# Side-chain swaps in a minibinder against a DinB superfamily protein

The target is a bacterial DinB superfamily protein.

Target sequence: MNDFAALYHRDITRLRQEIDAYATEDALWLTTEGISNPAGNLCLHLIGNLRTFIGLGLGGYPYVRDRAAEFASRNIPKAELLAALDELLPIITDSVGKLSEEDLKKPYPDNPLGYEMSVGYFLIHLNGHLNYHLGQIDYHRRILTHNGAIPLASK

Starting binder: RNVRIGDVIAVKDENGFPWDFEAIEIDGQTVFFLVTDDGFVYEAQLTAETDDELAAKAEEFANRQ

This is the structural model for those sequences.
């Protein structure tokens, strides 16, 4: 498994752990002063973003994105979010894991940032985006549910 | 028109979130840096002949991310 696939697998696994660790389902959808998007919406957004740009764009997995719904949906059950993350993980891991070093140097087939960039460059961008929102979700959870750091997954 | 260094292009995405694109020069090219409402930073390249075309491209960019 290449380094990108390993890091995406690690970080999507962590996202699942963060969502699962919410003490109440309602807390996933709470906002407070200074926060525009609660964790539930950030989770939906990460799923839609990764399914679109990696699953569909690199892996050939069909997906119809509804970006507006990622931010407009409310009160999706935790179990439904976890099921979507369970579906996401193998799709992203397969889509990235089958890329050769040569594939990583090829242009990404679309220009979502307005300029030509390699597949490898865009994977770095998308991983940064994933971890940015993962950090926001972690702080949202700690602040709103008062639980601490999530332990590393046991072997 | 040509985008000038320091120009700011303000659009709203399909959910009403504000996106401000600030033009800067890097290596003789105009590049847009923007900070979303969530604080994430994008680097984008947008070009247009008119202000209306540029605003439309900025909106399309925002709605894709």
């Amino acid at each position: 498994m290449n380094d990108f696939a390993a890091l995406y697998h690690r970080d999507i696994t962590r996202l699942r752990q963060e969502i699962d660790a919410y003490a109440t389902e309602d807390a996933l959808w709470l906002t407070t002063e200074g926060i525009s998007n609660p964790a539930g919406n950030l989770c939906l957004h990460l799923i839609g973003n990764l399914r679109t740009f990696i699953g569909l764009g690199l892996g050939g997995y069909p997906y119809v994105r509804d970006r507006a719904a990622e931010f407009a949906s409310r009160n999706i059950p935790k179990a439904e979010l976890l099921a979507a993350l369970d579906e996401l993980l193998p799709i992203i891991t397969d889509s990235v894991g089958k890329l050769s070093e040569e594939d990583l140097k090829k242009p990404y087939p679309d220009n979502p940032l307005g300029y030509e960039m390699s597949v490898g460059y865009f994977l770095i961008h998308l991983n940064g985006h994933l971890n940015y929102h993962l950090g926001q979700i972690d702080y949202h959870r700690r602040i709103l549910t008062h639980n601490g750091a999530i332990p590393l997954a046991s072997k | 028109r040509n985008v000038r260094i320091g120009d700011v292009i303000a659009v709203k995405d399909e959910n009403g979130f504000p996106w401000d694109f600030e033009a800067i020069e890097i290596d003789g090219q105009t590049v847009f840096f923007l900070v979303t409402d969530d604080g994430f930073v994008y680097e984008a390249q947008l070009t247009a002949e008119t202000d209306d075309e540029l605003a439309a491209k900025a909106e399309e960019f925002a709605n894709r991310q």

Every structure here is computed, and every verdict on binding is inferred from those models rather than measured.

## Step 1: E14Q + F17N

The binder's loop residue Glu14 touches the target's Ala68 and hydrogen-bonds to its backbone, while Phe17, on strand 2, rests against the target's Asn37 and Phe71. After E14Q + F17N, predicted binding deteriorates. The variant cannot be placed reliably on the target, and the effects of losing a charge and a ring cannot be separated.

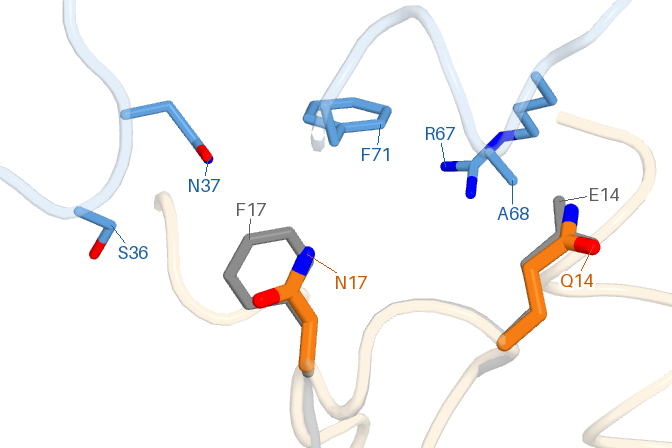
E14Q + F17N near the target's Asn37, Ala68 and Phe71, with old side chains gray, new ones orange and target residues blue. Dashes in these pictures mark polar contacts in a single prediction; the text goes by what most predictions agree on, which may be fewer bonds.

## Step 2: W19F

The binder's Trp19, on strand 2, only grazes the target's Arg67. Predicted binding after W19F is worse than that of the current lead, still the starting design. The smaller ring leaves the pose uncertain, which so faint a contact does not explain.

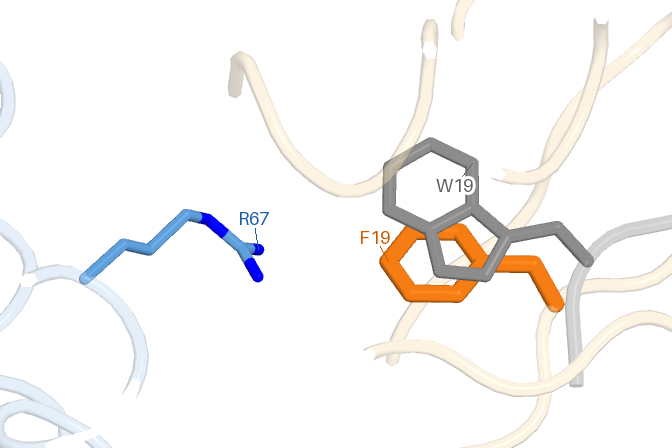
W19F beside the target's Arg67.

## Step 3: N63Y

Asn63, in the binder's helix, also brushes the target's Arg67. For the N63Y variant, modelled binding drops sharply. No dependable pose emerges; perhaps a bulky ring fits poorly here.

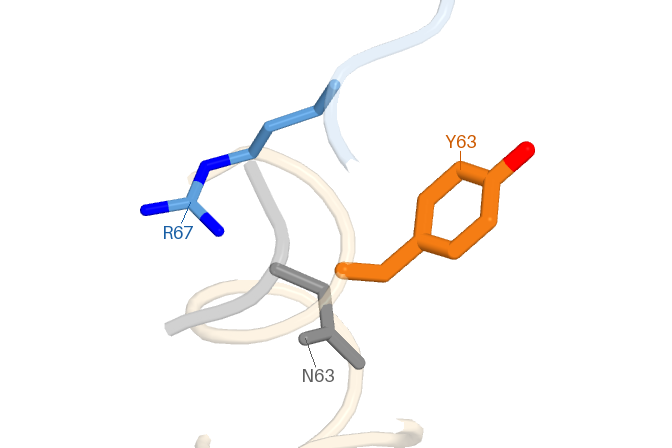
N63Y, overlaid on the earlier design's pose, near the target's Arg67.

## Step 4: N15A + F40R

The binder's loop residue Asn15 hydrogen-bonds to the backbone of the target's Ala68 and touches Phe71. Phe40, on strand 4, lies against the target's helical His125, Gly128, His129 and Tyr132. Of the current lead and N15A + F40R, the lead is predicted to bind far better. The variant's placement is unresolved. Alanine lacks a hydrogen-bonding side chain and arginine puts charge on a ring-rich surface, so either could be responsible.

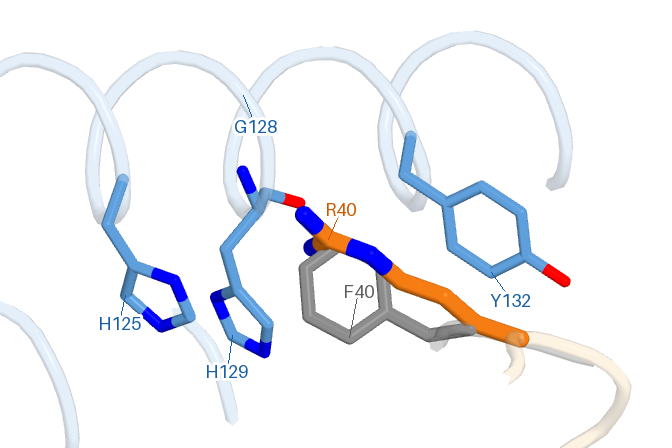
F40R among the target's His125, Gly128, His129 and Tyr132.

## Step 5: R64Y + Q65V

At the binder's tail, Arg64 forms a salt bridge with the target's Asp110, touches Pro112 and bonds through its backbone to Arg65. The binder's Gln65 hydrogen-bonds to the target's Asn49 and Pro112. R64Y + Q65V severely compromises predicted affinity. The model finds no firm arrangement, possibly because this end suits long, polar side chains.

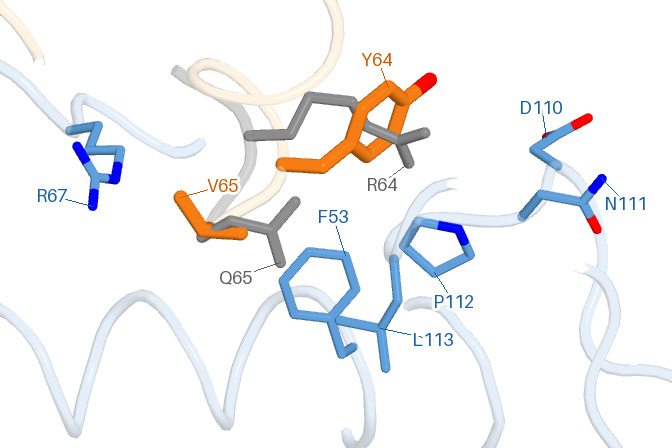
R64Y + Q65V near the target's Phe53, Arg67, Asp110 and Pro112.

## Step 6: D37E + Y42F

The binder's Asp37, on strand 3, has no lasting target contact, and Tyr42, on strand 4, leans on the target's His125. Here D37E + Y42F raises predicted binding and becomes the current lead. The longer Glu37 just reaches the target's His133, while Phe42 keeps His125 and adds Leu113. Extra reach may help, as may a hydroxyl-free ring beside leucine, but neither swap is tested alone.

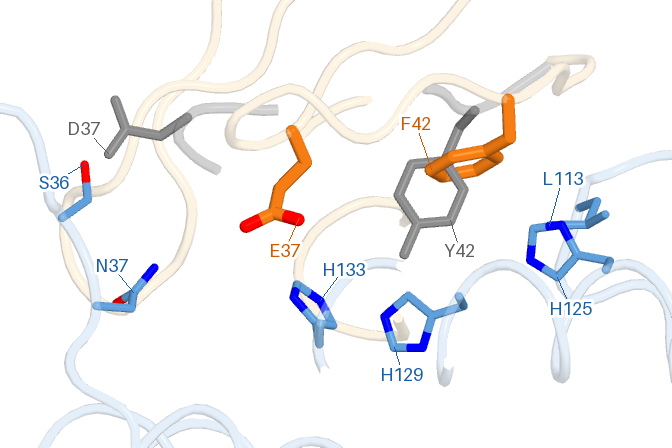
D37E + Y42F with the target's Leu113, His125, His129 and His133.

## Step 7: D38I + F61A

The binder's loop residue Asp38 hydrogen-bonds to the target's Gln136 and, through its backbone, to Tyr132. Phe61, in the binder's helix, sits against the target's Leu113. After D38I + F61A, computed binding deteriorates steeply, and the pose is uncertain. Isoleucine's side chain cannot hydrogen-bond and alanine offers little nonpolar surface, so both losses may matter.

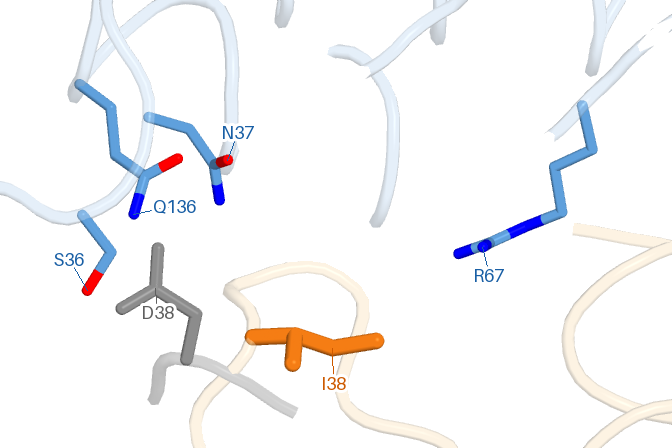
D38I, overlaid on the earlier design's pose, near the target's Asn37, Arg67 and Gln136.

## Step 8: F40L + E43A

The binder's Phe40 covers the target's patch from His125 to Tyr132, while Glu43, on the same strand, skims Leu113, Tyr115 and Tyr121. Predicted binding after F40L + E43A is far worse than the current lead's. No trustworthy complex emerges. Leucine is hydrophobic but not flat, hinting that the patch prefers a ring, though E43A may share the blame.

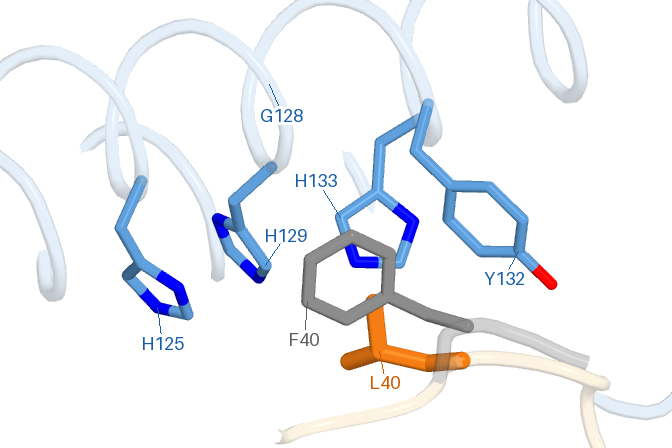
F40L against the target's His125, His129, Tyr132 and His133.

## Step 9: N15D + F42A

The binder's Asn15 bonds to the backbone of the target's Ala68, and Phe42 spans the target's Leu113 and His125. For N15D + F42A, binding is expected to fall substantially. The variant has no settled position. Aspartate lacks asparagine's hydrogen-bond donor, and alanine is probably too short to stand in for a ring.

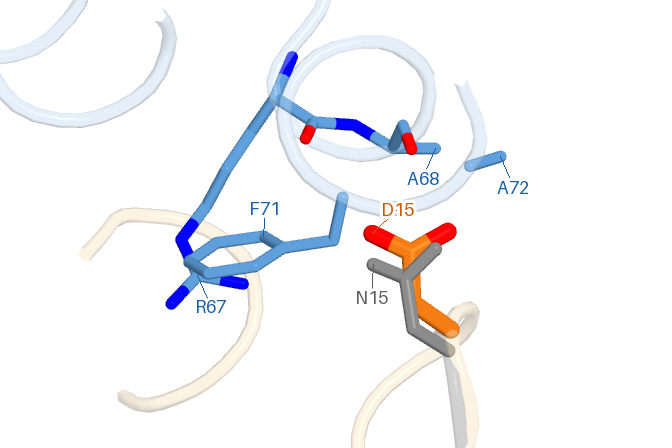
N15D, overlaid on the earlier design's pose, near the target's Ala68, Phe71 and Ala72.

## Step 10: F32R

Phe32, on the binder's strand 3, makes no consistent contact with the target. Of the current lead and F32R, the better predicted binder is the variant, which takes over. Arg32 also stays clear of the target, and the binder's Arg64 loses its salt bridge to the target's Asp110. The contacts do not explain the gain, but that bridge appears dispensable.

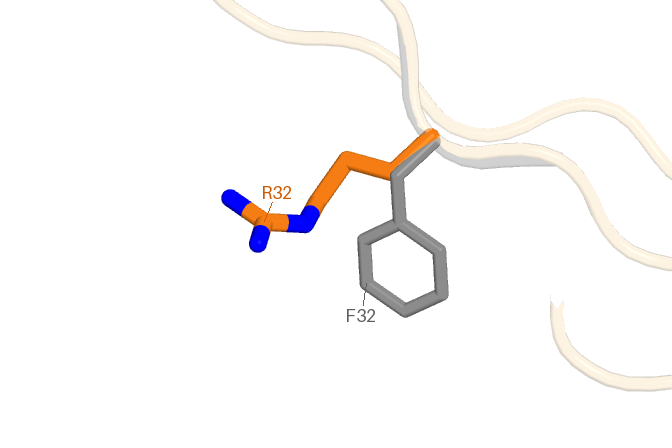
F32R, with no target residue close enough to be drawn.

## Step 11: F61H + A62V

In the binder's helix, Phe61 meets the target's Leu113 and Ala62 lightly touches Arg67. F61H + A62V badly compromises modelled affinity, although both contacts survive. The binder's Arg64 gains contact with the target's Pro112 and a hydrogen bond to the Asp110 backbone, while the binder's Asp38 loses its bond to the target's Asn37. Polar histidine may suit leucine less well, or branched valine may strain the helix.

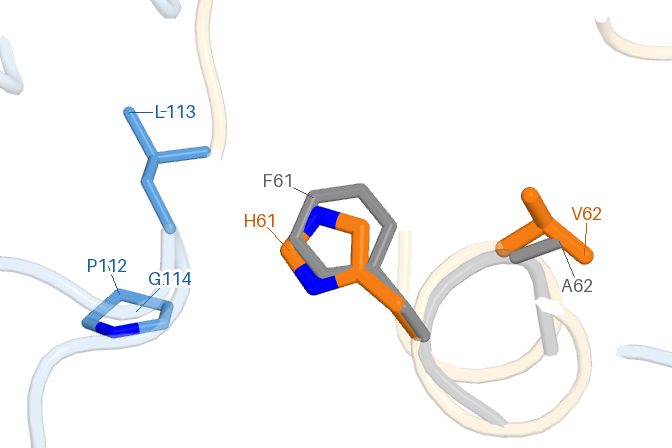
F61H + A62V near the target's Pro112, Leu113 and Gly114.

## Step 12: F17N + W19F

The binder's Phe17 now rests on the target's Phe71, and Trp19 grazes Arg67. Here F17N + W19F raises predicted binding and becomes the current lead. Asn17 keeps the Phe71 contact and adds a hydrogen bond to the target's Asn37, a plausible source of the gain, while Phe19 still brushes Arg67. Both swaps appeared in losing variants earlier, so their value seems to depend on each other or on the surrounding sequence.

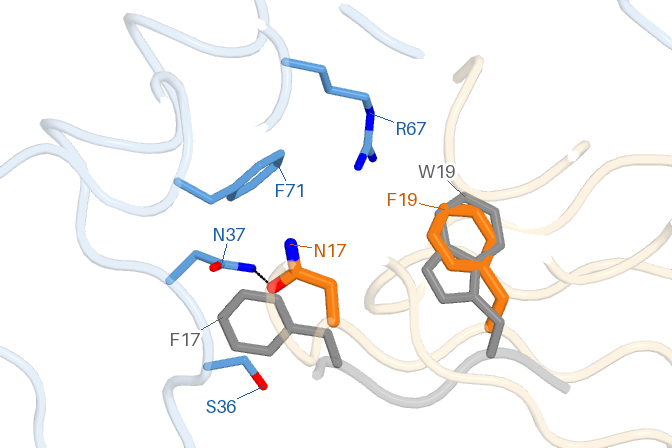
F17N + W19F with the target's Asn37, Arg67 and Phe71.

## Step 13: N17G

The binder's Asn17 links the target's Asn37 and Phe71. After N17G, predicted binding deteriorates markedly. Glycine holds neither contact, and its flexibility may also loosen the strand. This lone swap suggests that the position needs a side chain.

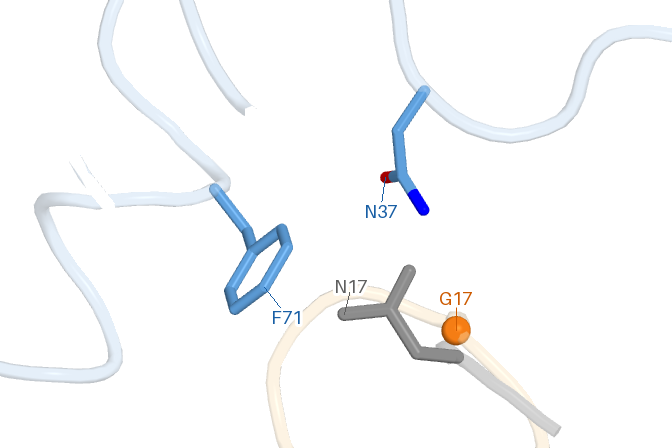
N17G near the target's Asn37 and Phe71.

## Step 14: N63F + Q65I

The binder's Asn63 skims the target's Arg67, and Gln65 bonds through its backbone to the target's Asn49. Computed binding after N63F + Q65I is much worse than the current lead's. The pose is unreliable. As in steps 3 and 5, the tail seems to tolerate rings or branched nonpolar groups poorly, though the contacts do not show why.

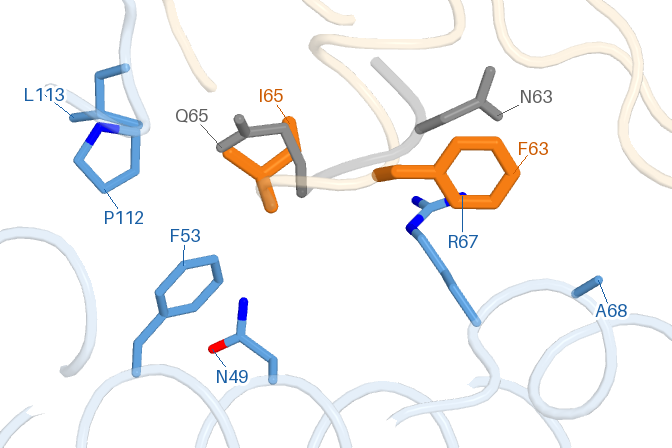
N63F + Q65I near the target's Asn49, Phe53, Arg67 and Pro112.

## Step 15: N15H + E43R

The binder's Asn15 bonds to the backbone of the target's Ala68, and Glu43 lightly touches the target's Leu113 and Tyr115. For N15H + E43R, predicted binding declines steeply. His15 still touches Ala68 and Phe71 but loses the hydrogen bond. Arg43 lies against Tyr115 and bonds to it through the backbone, and the binder's Gln45 gains the target's Gly114. Meanwhile, the binder's Glu14 and Glu37 lose hydrogen bonds to the target's Ala68 and His129, respectively. These losses probably outweigh the new contacts.

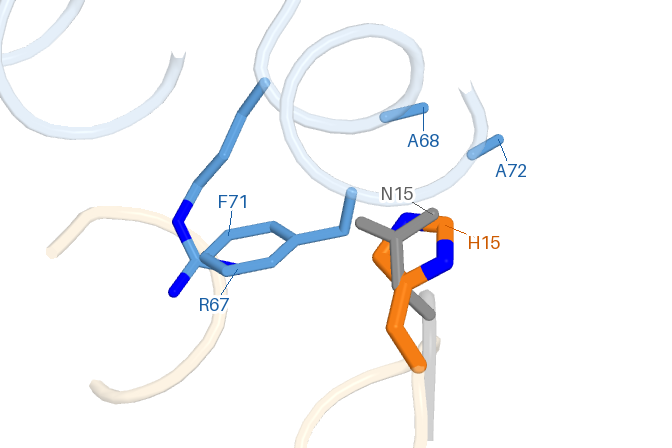
N15H beside the target's Arg67, Ala68, Phe71 and Ala72.

## Step 16: N15Y + F61L

The binder's Asn15 nestles against the target's Ala68 and Phe71, and Phe61 against Leu113. Of the current lead and N15Y + F61L, the lead is expected to bind far better. The variant cannot be positioned with confidence. Tyrosine may be too large to bond as asparagine does, and leucine may cover Leu113 less fully.

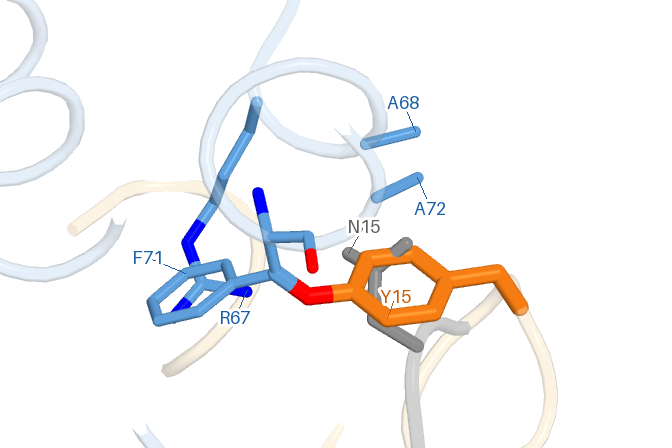
N15Y beside the target's Arg67, Ala68, Phe71 and Ala72.

## The best design

The lead from step 12 carries F17N + W19F + F32R + D37E + Y42F. It has a confidently modelled interface and is predicted to bind far better than the start.

Final binder: RNVRIGDVIAVKDENGNPFDFEAIEIDGQTVRFLVTEDGFVFEAQLTAETDDELAAKAEEFANRQ

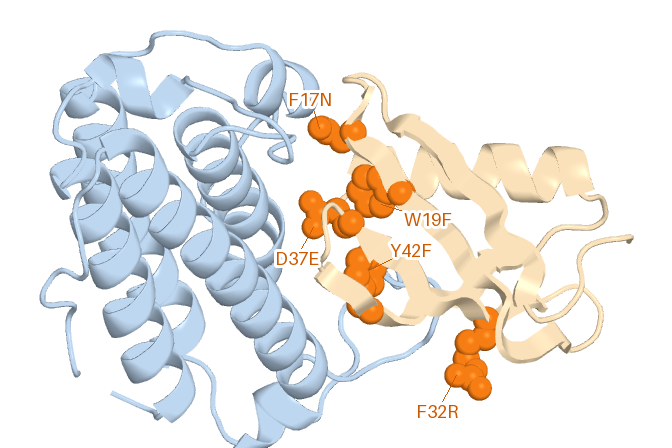
The final complex, with the target pale blue, the binder pale orange and the changed side chains as orange spheres.

## What this target wants

The predictions favor aromatic rings at binder positions 40, 42 and 61: Phe40 on the target's patch from His125 to Tyr132, Phe42 between His125 and Leu113, and Phe61 on Leu113.

They favor polar groups around these rings. The binder's Glu14 and Asn15 bond to the target's Ala68 backbone, Asn17 to Asn37, Glu37 to His129 and His133, and Asp38 to Gln136. The binder's Asp13 and Gln45, never varied, supply a salt bridge to the target's Arg67 and a backbone bond to Leu113. Away from the interface, arginine is preferred over phenylalanine at binder position 32.

The models argue against replacing the binder's Asn15, Phe40 or Phe61, shrinking position 42 to alanine, putting glycine at 17, or adding rings or branched nonpolar residues at 63 to 65. Most of that evidence comes from paired swaps, so it speaks more firmly about combinations than about single residues.